The target is a cytoplasmic protein from bacteria, and this may be just one of its domains: MSEAEGKEKLQMSMDPNNLYREDIFTDFKVGRIRQLTPVRVDGGPDKNRKLVFIGETQVRISTNDIIPVQCDIDARNLMEAIEKFPEAVHLQMDRMVKEAQELKRQSESRIIVPGK

The binder is a nanobody, a single antibody domain of 126 residues, and it starts here: QVQLVESGGGLVQPGGSLRLSCAASGSVFGLSIMGWYRQAPGKQRELVAHISPDGSTNYADSVKGRFTISRDNAKNTVYLQMNSLKPEDTAVYYCNEKIEWGFGDPSTPSRESDSWGQGTQVTVSS

This is the structural model for those sequences.
Amino acid sequence: MSEAEGKEKLQMSMDPNNLYREDIFTDFKVGRIRQLTPVRVDGGPDKNRKLVFIGETQVRISTNDIIPVQCDIDARNLMEAIEKFPEAVHLQMDRMVKEAQELKRQSESRIIVPGK
Amino acid sequence: QVQLVESGGGLVQPGGSLRLSCAASGSVFGLSIMGWYRQAPGKQRELVAHISPDGSTNYADSVKGRFTISRDNAKNTVYLQMNSLKPEDTAVYYCNEKIEWGFGDPSTPSRESDSWGQGTQVTVSS
């Protein structure tokens, strides 16, 4: 009976069936694109899974505050990912702003102001 | 598509006050530096005031103490309260939105996306 820990442990085991080779592309201006190429455990290509593209940039919101922006780009190749990068990033920025606005609205509690 | 719509301009006597509003739509307003610029006939467009996403403000010397910029991120609106107006304040006032993005370290230049409103006329005259 005592063999069960009952607590979750930190999962650090890498899944050999979900490996990717990552290539990072940047123009040193707008951001970077991470191309994830699926591979088998021997490092050879895994043609049963599709490429994954992730777009990344940063937005400066104050002198000391930079926020990262990361989003999936629905693309089949690097050129398509480059073409879609501006829209994908913009949509992610919009989601981040809308989410932040909703959290602020919820956190603004109903404060009872004493009457005058 | 970002759209900026100014309102609140008009004719006012010297010493009077006006409040300009700029409503933004299609914008990531919460990440934007918002600003008011003005342009008098025959002159270059000049910065009046801007306000960062965190609320930090900056004013042109000619308007310090008389003008106040503010923002309401819940309404995607920026305001310019103009007090103690002078004839030299007569201009078309433009709302501006800037987003600084990209790799923002010293070795990688940031990019800016600029959007401008159509402007609202402010006339200060006896």

Residues are numbered sequentially along each chain. The region to watch on the target runs from Thr26 to Arg32, continues along strands around Glu56 to Ser62 and Asp65 to Val69, and finishes on helices between Val89 and Lys104. It mixes greasy residues, such as Val59, Ile61 and Met93, with charged ones, such as Lys29, Arg60 and Asp94. The binder has three variable loops, CDR1, CDR2 and CDR3, to offer it.

Every structure and every binding effect described here is computed, not measured at the bench. The starting design has no pose we can trust, so it is our first template without a contact map.

## Val28Ala and Trp101Pro

The first mutant carries two changes, Val28Ala in CDR1 and Trp101Pro in CDR3. Together they are predicted to be deleterious, and the template stays as it is. Neither the template nor the mutant has a reliable pose, so contacts can't tell us why. One plausible reading is that the pair costs the binder nonpolar surface, since alanine is smaller than valine and proline is far smaller than tryptophan.

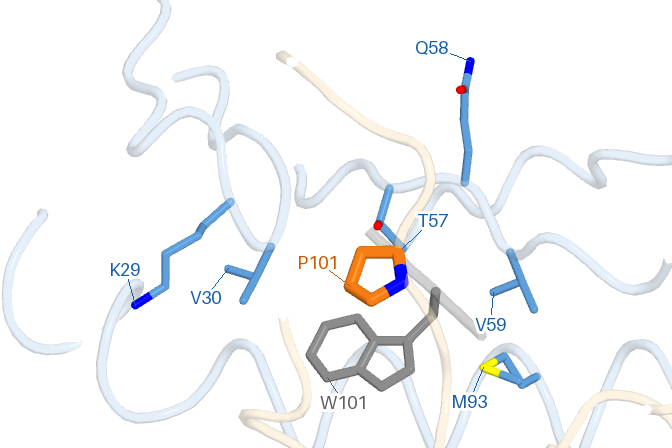
Trp101Pro in a close-up beside the target's Lys29, Val30, Thr57, Gln58, Val59 and Met93, with the old side chain in gray, the new one in orange and the target's residues in blue. Throughout, dashed lines are the polar contacts of just the one model drawn; the text counts only contacts that most of the models share.

## Val28Phe and Phe103Trp

Next come Val28Phe in CDR1 and Phe103Trp in CDR3. The pair is predicted to be beneficial, and this mutant becomes the template. Now there is an interface to read. The binder's Phe28 lies against His90, Met93 and Asp94 on a target helix. Trp103 packs on Gly31, Arg32, Glu56, Thr57 and Gln58, while its backbone hydrogen-bonds with the backbone of Lys29. Larger aromatic side chains probably help by covering more of the target, though we can't divide the credit between them.

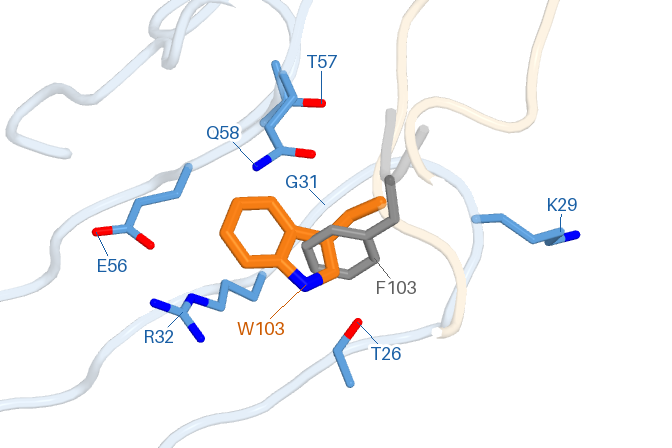
Phe103Trp next to the target's Thr26, Lys29, Gly31, Arg32, Glu56, Thr57 and Gln58.

## Ser52Trp, Pro53Met, Gly102Thr and Thr108Ser

This mutant has two changes in CDR2, Ser52Trp and Pro53Met, and two in CDR3, Gly102Thr and Thr108Ser. The set is predicted to be deleterious, so the template holds. In the template, Pro53 rests on the target's Ile61, with Ser52 just reaching it. Gly102 makes backbone hydrogen bonds to Thr57 and Gln58, and Thr108 lightly meets Gln58, Arg60 and Ile66. The mutant has no dependable pose, so its new contacts are unknown. Perhaps the added bulk at 52 and 102 is hard to fit, but the changes aren't separated.

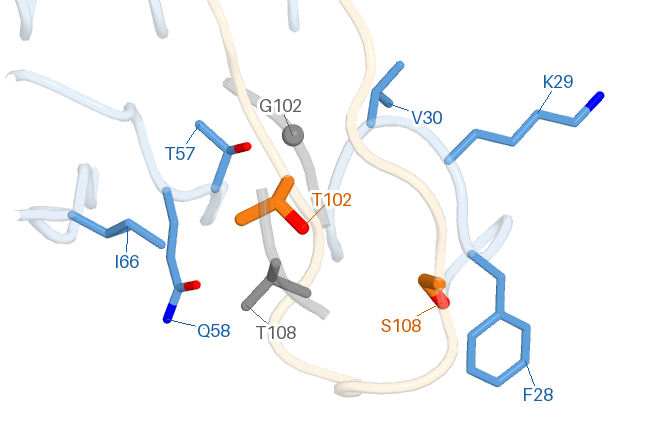
Gly102Thr and Thr108Ser near the target's Phe28, Lys29, Val30, Thr57, Gln58 and Ile66.

## Ser52Arg, Glu100Pro and Thr108Val

Here Ser52Arg joins two CDR3 changes, Glu100Pro and Thr108Val. The mutant is predicted to be strongly deleterious, and we keep the template. Its Glu100 forms a salt bridge with the target's Arg60, packs against it and pairs with it backbone to backbone. Ser52 and Thr108 contribute only light touches. Again the mutant gives no pose to trust. Proline has no charge to offer Arg60, which likely contributes to the loss, although the other two changes may matter too.

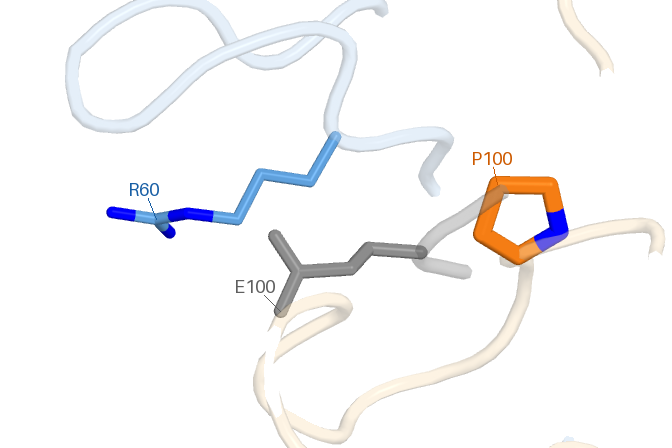
Glu100Pro facing the target's Arg60.

## Pro106Trp

Now a single change in CDR3, Pro106Trp. It is predicted to be beneficial, and the template takes it on. Pro106 has no lasting contact with the target. Trp106 packs on Gln58, Val59, Arg60 and Ile66, its side chain hydrogen-bonds to Gln58, and its backbone hydrogen-bonds to Arg60. Elsewhere, Asp54 gains a hydrogen bond to Ser62 and Ile99 settles on Met93, while Pro109 leaves Ile66 and Arg111 leaves Val30. The gain plausibly comes from a broad aromatic surface that can also hydrogen-bond, and here no other change shares the credit.

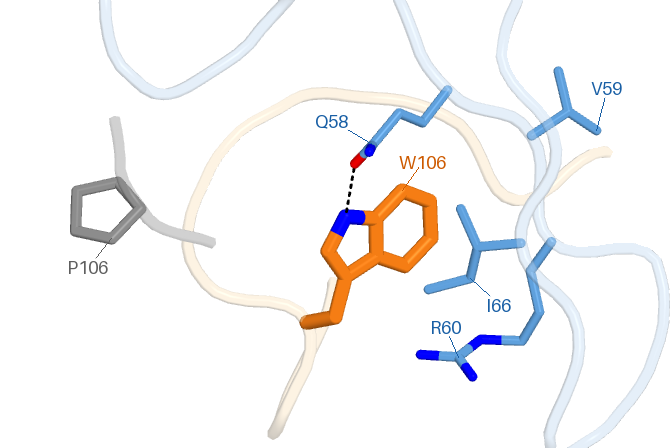
Pro106Trp by the target's Gln58, Val59, Arg60 and Ile66, with the old binder laid onto the new pose.

## Phe28Val and Trp106Pro

This mutant puts two earlier residues back, through Phe28Val in CDR1 and Trp106Pro in CDR3. The modelled interface deteriorates, and the template stays. Val28 keeps Met93 but gives up His90 and Asp94. Pro106 loses everything Trp106 had, and the Asp54 bond to Ser62 and the Ile99 contact with Met93 go as well. Losing aromatic surface at both positions is the likely reason.

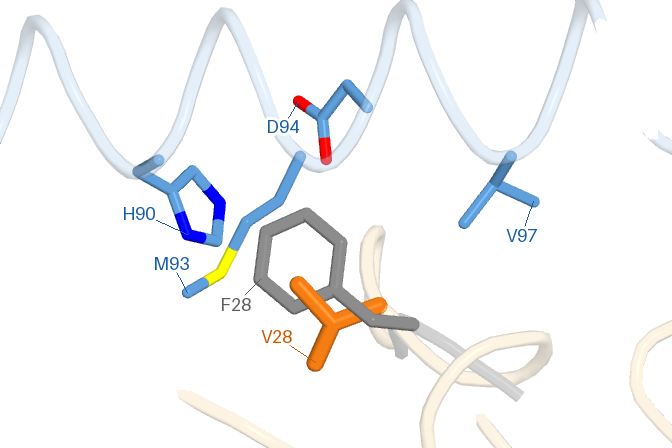
Phe28Val against the target's His90, Met93, Asp94 and Val97.

## Asp54Tyr, Ile99Val, Glu100Trp and Trp101Tyr

Four changes arrive together: Asp54Tyr in CDR2, then Ile99Val, Glu100Trp and Trp101Tyr in CDR3. They are predicted to be strongly deleterious, and the template is unchanged. In it, Asp54 bonds to Ile61 and Ser62 but sits near Asp65, which carries the same charge. Ile99 packs on Met93, Glu100 holds Arg60, and Trp101 covers Val30 and Val59. The mutant's own pose can't be relied on. Tryptophan at 100 can't replace the salt bridge to Arg60, which may be a large part of the cost.

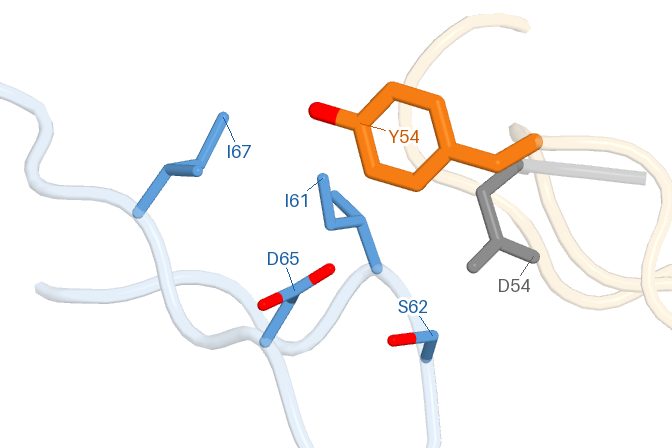
Asp54Tyr near the target's Ile61, Ser62, Asp65 and Ile67, with the mutant laid onto the earlier design's pose.

## Phe28Ile, Trp101Phe and Trp103Phe

Three aromatic positions change here, through Phe28Ile in CDR1 and Trp101Phe and Trp103Phe in CDR3. The mutant is predicted to be neutral, so the template is not replaced. Ile28 keeps His90 and Met93 but not Asp94. Phe101 keeps Val30 and loses Val59. Phe103 holds the same set of contacts as Trp103, including the backbone pairing with Lys29. Some neighboring contacts disappear, among them the Asp54 bond to Ser62. Most likely, the nonpolar character that all three replacements retain is enough to hold the balance.

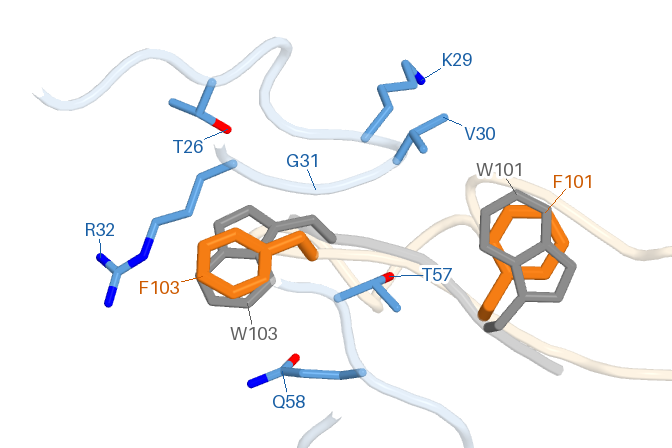
Trp103Phe and Trp101Phe around the target's Thr26, Lys29, Val30, Gly31, Arg32, Thr57 and Gln58.

## Trp101Phe, Arg111Val and Ser113Glu

All three of these changes lie in CDR3: Trp101Phe, Arg111Val and Ser113Glu. The modelled interface improves, and this mutant is the new template. Phe101 now packs on Thr57, Val59 and Met93. Val111 rests on Lys29 and Val30, which Arg111 only grazes. Glu113 hydrogen-bonds to His90, where Ser113 has no lasting contact. Gly104 gains a backbone bond to Gln58, while Gly102 loses its backbone bond to Thr57 and Asn73 loses its own to Gln101. Removing a positive charge beside Lys29 may help, but the three changes share the credit.

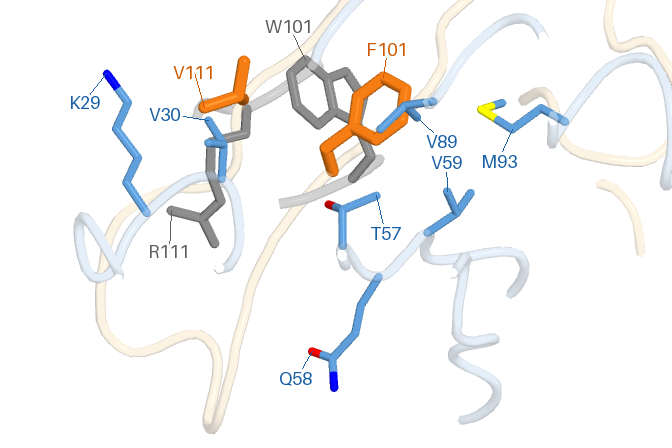
Trp101Phe and Arg111Val among the target's Lys29, Val30, Thr57, Gln58, Val59, Val89 and Met93.

## Phe28Tyr, Trp106Thr and Glu113His

This mutant combines Phe28Tyr in CDR1 with Trp106Thr and Glu113His in CDR3. It is predicted to be deleterious, and the template stands. Tyr28 gains a hydrogen bond to His90 and still packs on His90 and Met93, but leaves Asp94. Thr106 gives up the tryptophan's contacts for one bond to the backbone of Thr63. His113 loses the bond to His90. Asp105 and Thr108 pick up new hydrogen bonds to Arg60, and these evidently don't compensate. The small, polar threonine probably can't cover the surface that Trp106 covers.

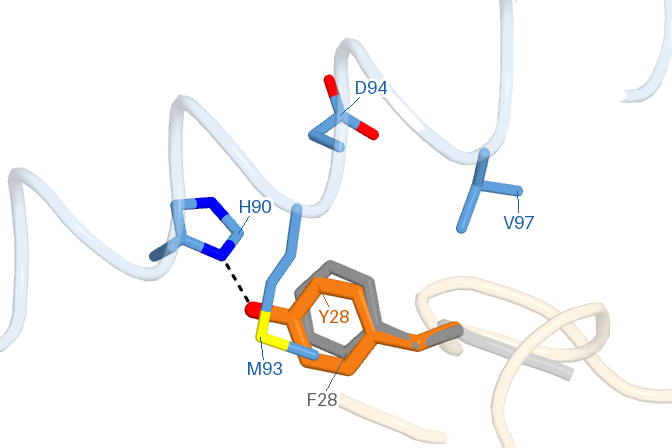
Phe28Tyr beside the target's His90, Met93, Asp94 and Val97.

## Phe28Gly, Leu31Phe, Glu100Asp and Gly104Asn

Two CDR1 changes, Phe28Gly and Leu31Phe, meet two in CDR3, Glu100Asp and Gly104Asn. The set is predicted to be deleterious, and the template remains. Gly28 only brushes His90 and Met93. Phe31, by contrast, reaches well beyond the Met93 and Val97 that Leu31 covers, adding Val59, Ile61, Ile67 and Met96. Asp100 keeps the salt bridge and the other contacts with Arg60. Asn104 loses the backbone bond to Gln58. Glycine has no side chain to fill the place of Phe28, a likely part of the loss.

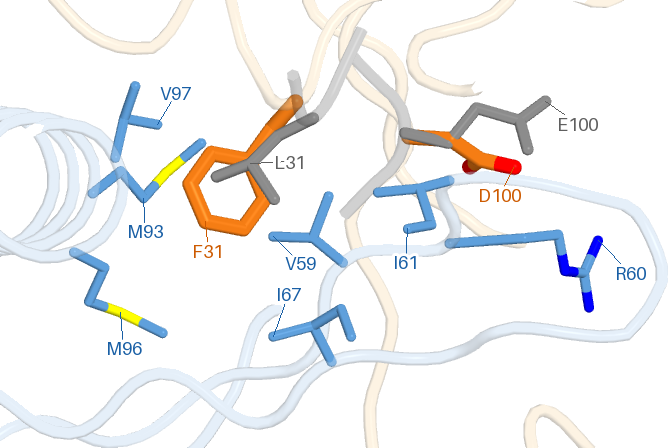
Leu31Phe and Glu100Asp with the target's Val59, Arg60, Ile61, Ile67, Met93, Met96 and Val97.

## Leu31Phe and Pro109Gly

Leu31Phe returns, this time with Pro109Gly in CDR3. The pair is predicted to be beneficial and moves into the template. Phe31 packs on Val59, Ile67, Met93, Met96 and Val97, a much wider patch than Leu31 reaches. Position 109 skims Lys29 before and after. Gly102 regains its backbone bond to Thr57, and Thr108 now packs on the target's own Phe28. The larger nonpolar ring at 31 suits its greasy neighbors and plausibly drives the gain, though Pro109Gly is not ruled out.

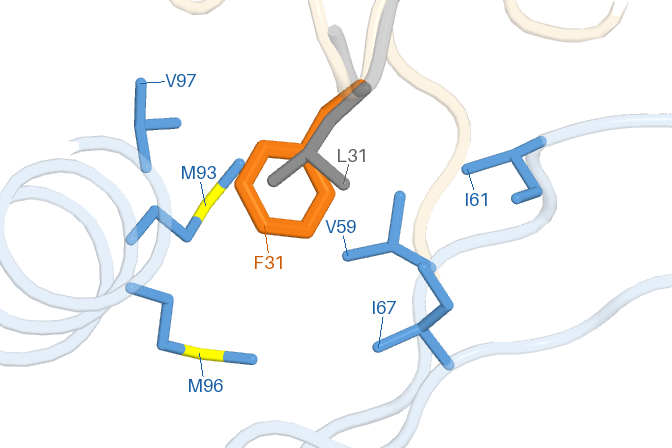
Leu31Phe over the target's Val59, Ile61, Ile67, Met93, Met96 and Val97.

## Phe28Ile, Gly109Ile and Ser110Asp

The next mutant has Phe28Ile in CDR1 and Gly109Ile and Ser110Asp in CDR3. The modelled interface deteriorates, so the template carries on. Ile28 keeps only Met93 of the three residues that the binder's Phe28 covers. Ile109 still just skims Lys29, and Asp110 has no steady partner. Ile99 lets go of Met93, and Thr108 loses both its packing on the target's Phe28 and its hydrogen bond to that residue's backbone. The smaller, non-aromatic side chain at 28 may be one cause among several.

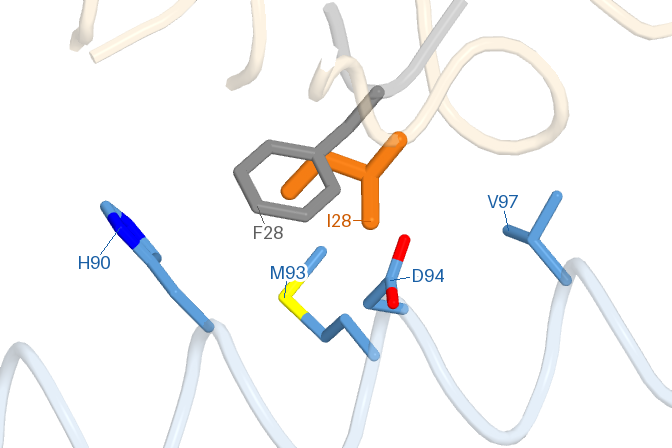
Phe28Ile beside the target's His90, Met93, Asp94 and Val97.

## Phe28His and Val111Ile

Here we have Phe28His in CDR1 and Val111Ile in CDR3. The mutant is predicted to be neutral, and the template is kept. His28 packs on the same His90, Met93 and Asp94 and adds hydrogen bonds to His90 and Asp94. Ile111 stays on Lys29 but leaves Val30. Trp103 gains packing on Lys29, while Thr108 no longer packs on the target's Phe28. Histidine is aromatic but more polar than phenylalanine, so its new bonds may simply offset what it loses in greasy character.

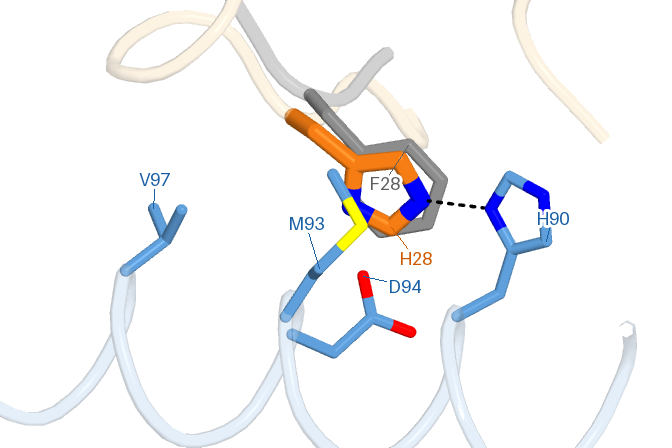
Phe28His with the target's His90, Met93, Asp94 and Val97.

## Phe31Trp

A single change again, Phe31Trp in CDR1. It is predicted to make no real difference, and the template keeps Phe31. Trp31 retains every contact of Phe31 and adds Val69. Both side chains are large and aromatic, so the patch is probably already well covered by phenylalanine.

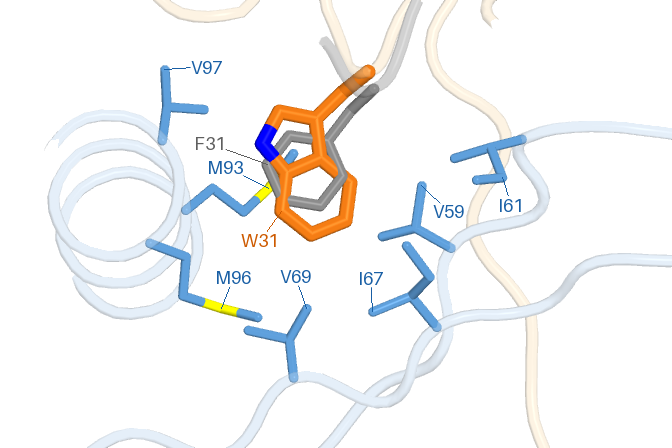
Phe31Trp in the patch formed by the target's Val59, Ile61, Ile67, Val69, Met93, Met96 and Val97.

## Gly30Ile, Asp54Thr, Asn58Lys and Thr108Trp

This mutant takes Gly30Ile in CDR1, Asp54Thr and Asn58Lys in CDR2, and Thr108Trp in CDR3. It is predicted to be beneficial, and all four changes enter the template. Ile30 packs on Val97 and Ala100, where Gly30 merely grazes Ile61. Thr54 makes light contact with Ile61, Ser62 and Asp65. Lys58, like Asn58, has no lasting contact. Trp108 gives up the hydrogen bond to the backbone of the target's Phe28 but packs on that residue and on Lys29. Ile99 also gains Val59. Extra nonpolar surface at 30 and 108 is a reasonable explanation, though the four changes are not separated.

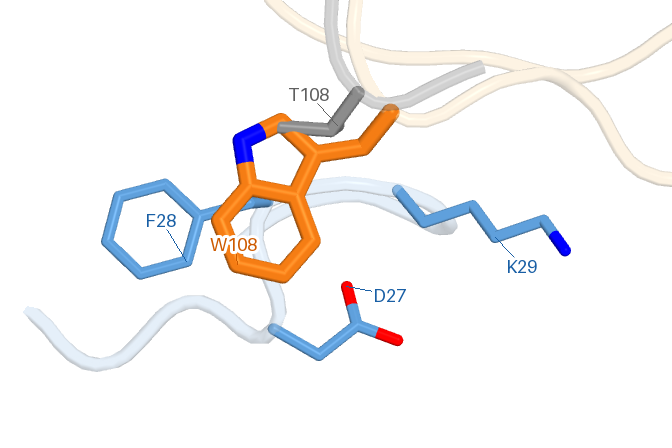
Thr108Trp over the target's Asp27, Phe28 and Lys29.

## The design we end with

That last mutant is the best design overall, predicted to be far better than the start, with a modelled interface that is now well defined. Its sequence is: QVQLVESGGGLVQPGGSLRLSCAASGSFFIFSIMGWYRQAPGKQRELVAHISPTGSTKYADSVKGRFTISRDNAKNTVYLQMNSLKPEDTAVYYCNEKIEFGWGDWSWGSVEEDSWGQGTQVTVSS

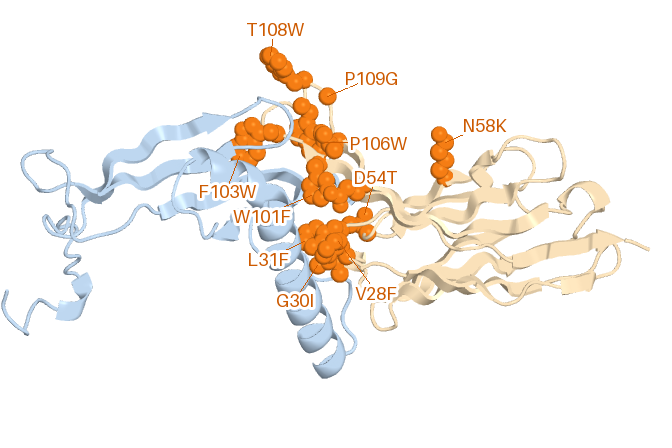
The whole final complex, with the target in pale blue, the binder in pale orange and the side chains that differ from the start shown as orange spheres.

## What this target wants from a binder

The predictions favor a broad nonpolar surface, pinned by a few well-placed polar contacts. In CDR1, position 31 wants a large aromatic: phenylalanine and tryptophan are predicted to be equivalent over Val59, Ile67, Met93, Met96 and Val97. Position 28 sits well as phenylalanine against the helix, and histidine looks tolerable. Isoleucine gives mixed results, and valine, tyrosine and glycine appear only in losing combinations. Isoleucine at 30 fits beside Val97 and Ala100, with its own share of the gain unproven.

In CDR3, Trp106 has the clearest support, because it improves the modelled interface on its own, and mutants that replace it with proline or threonine do worse. At 103, an aromatic belongs over Gly31, Arg32 and Thr57, and phenylalanine may serve as well as tryptophan. At 101, phenylalanine is well supported. At 108, tryptophan is promising over the target's Phe28 and Lys29.

For the polar contacts, keep an acid at 100 for Arg60. Aspartate preserves that salt bridge, but its effect on binding is not isolated. Glu113 offers a hydrogen bond to His90 that histidine fails to make. Gly102 is worth keeping for its backbone bonds to Thr57 and Gln58.

What to avoid follows from the same pattern. Be wary of proline at 100, 101 or 106, and of uncharged residues opposite Arg60. A positive charge at 111 beside Lys29, or a negative one at 54 near Asp65, looks less suitable than the valine and threonine now there, though both of those arrived in company. New hydrogen bonds, as the Trp106Thr mutant suggests, do not reliably make up for lost aromatic cover.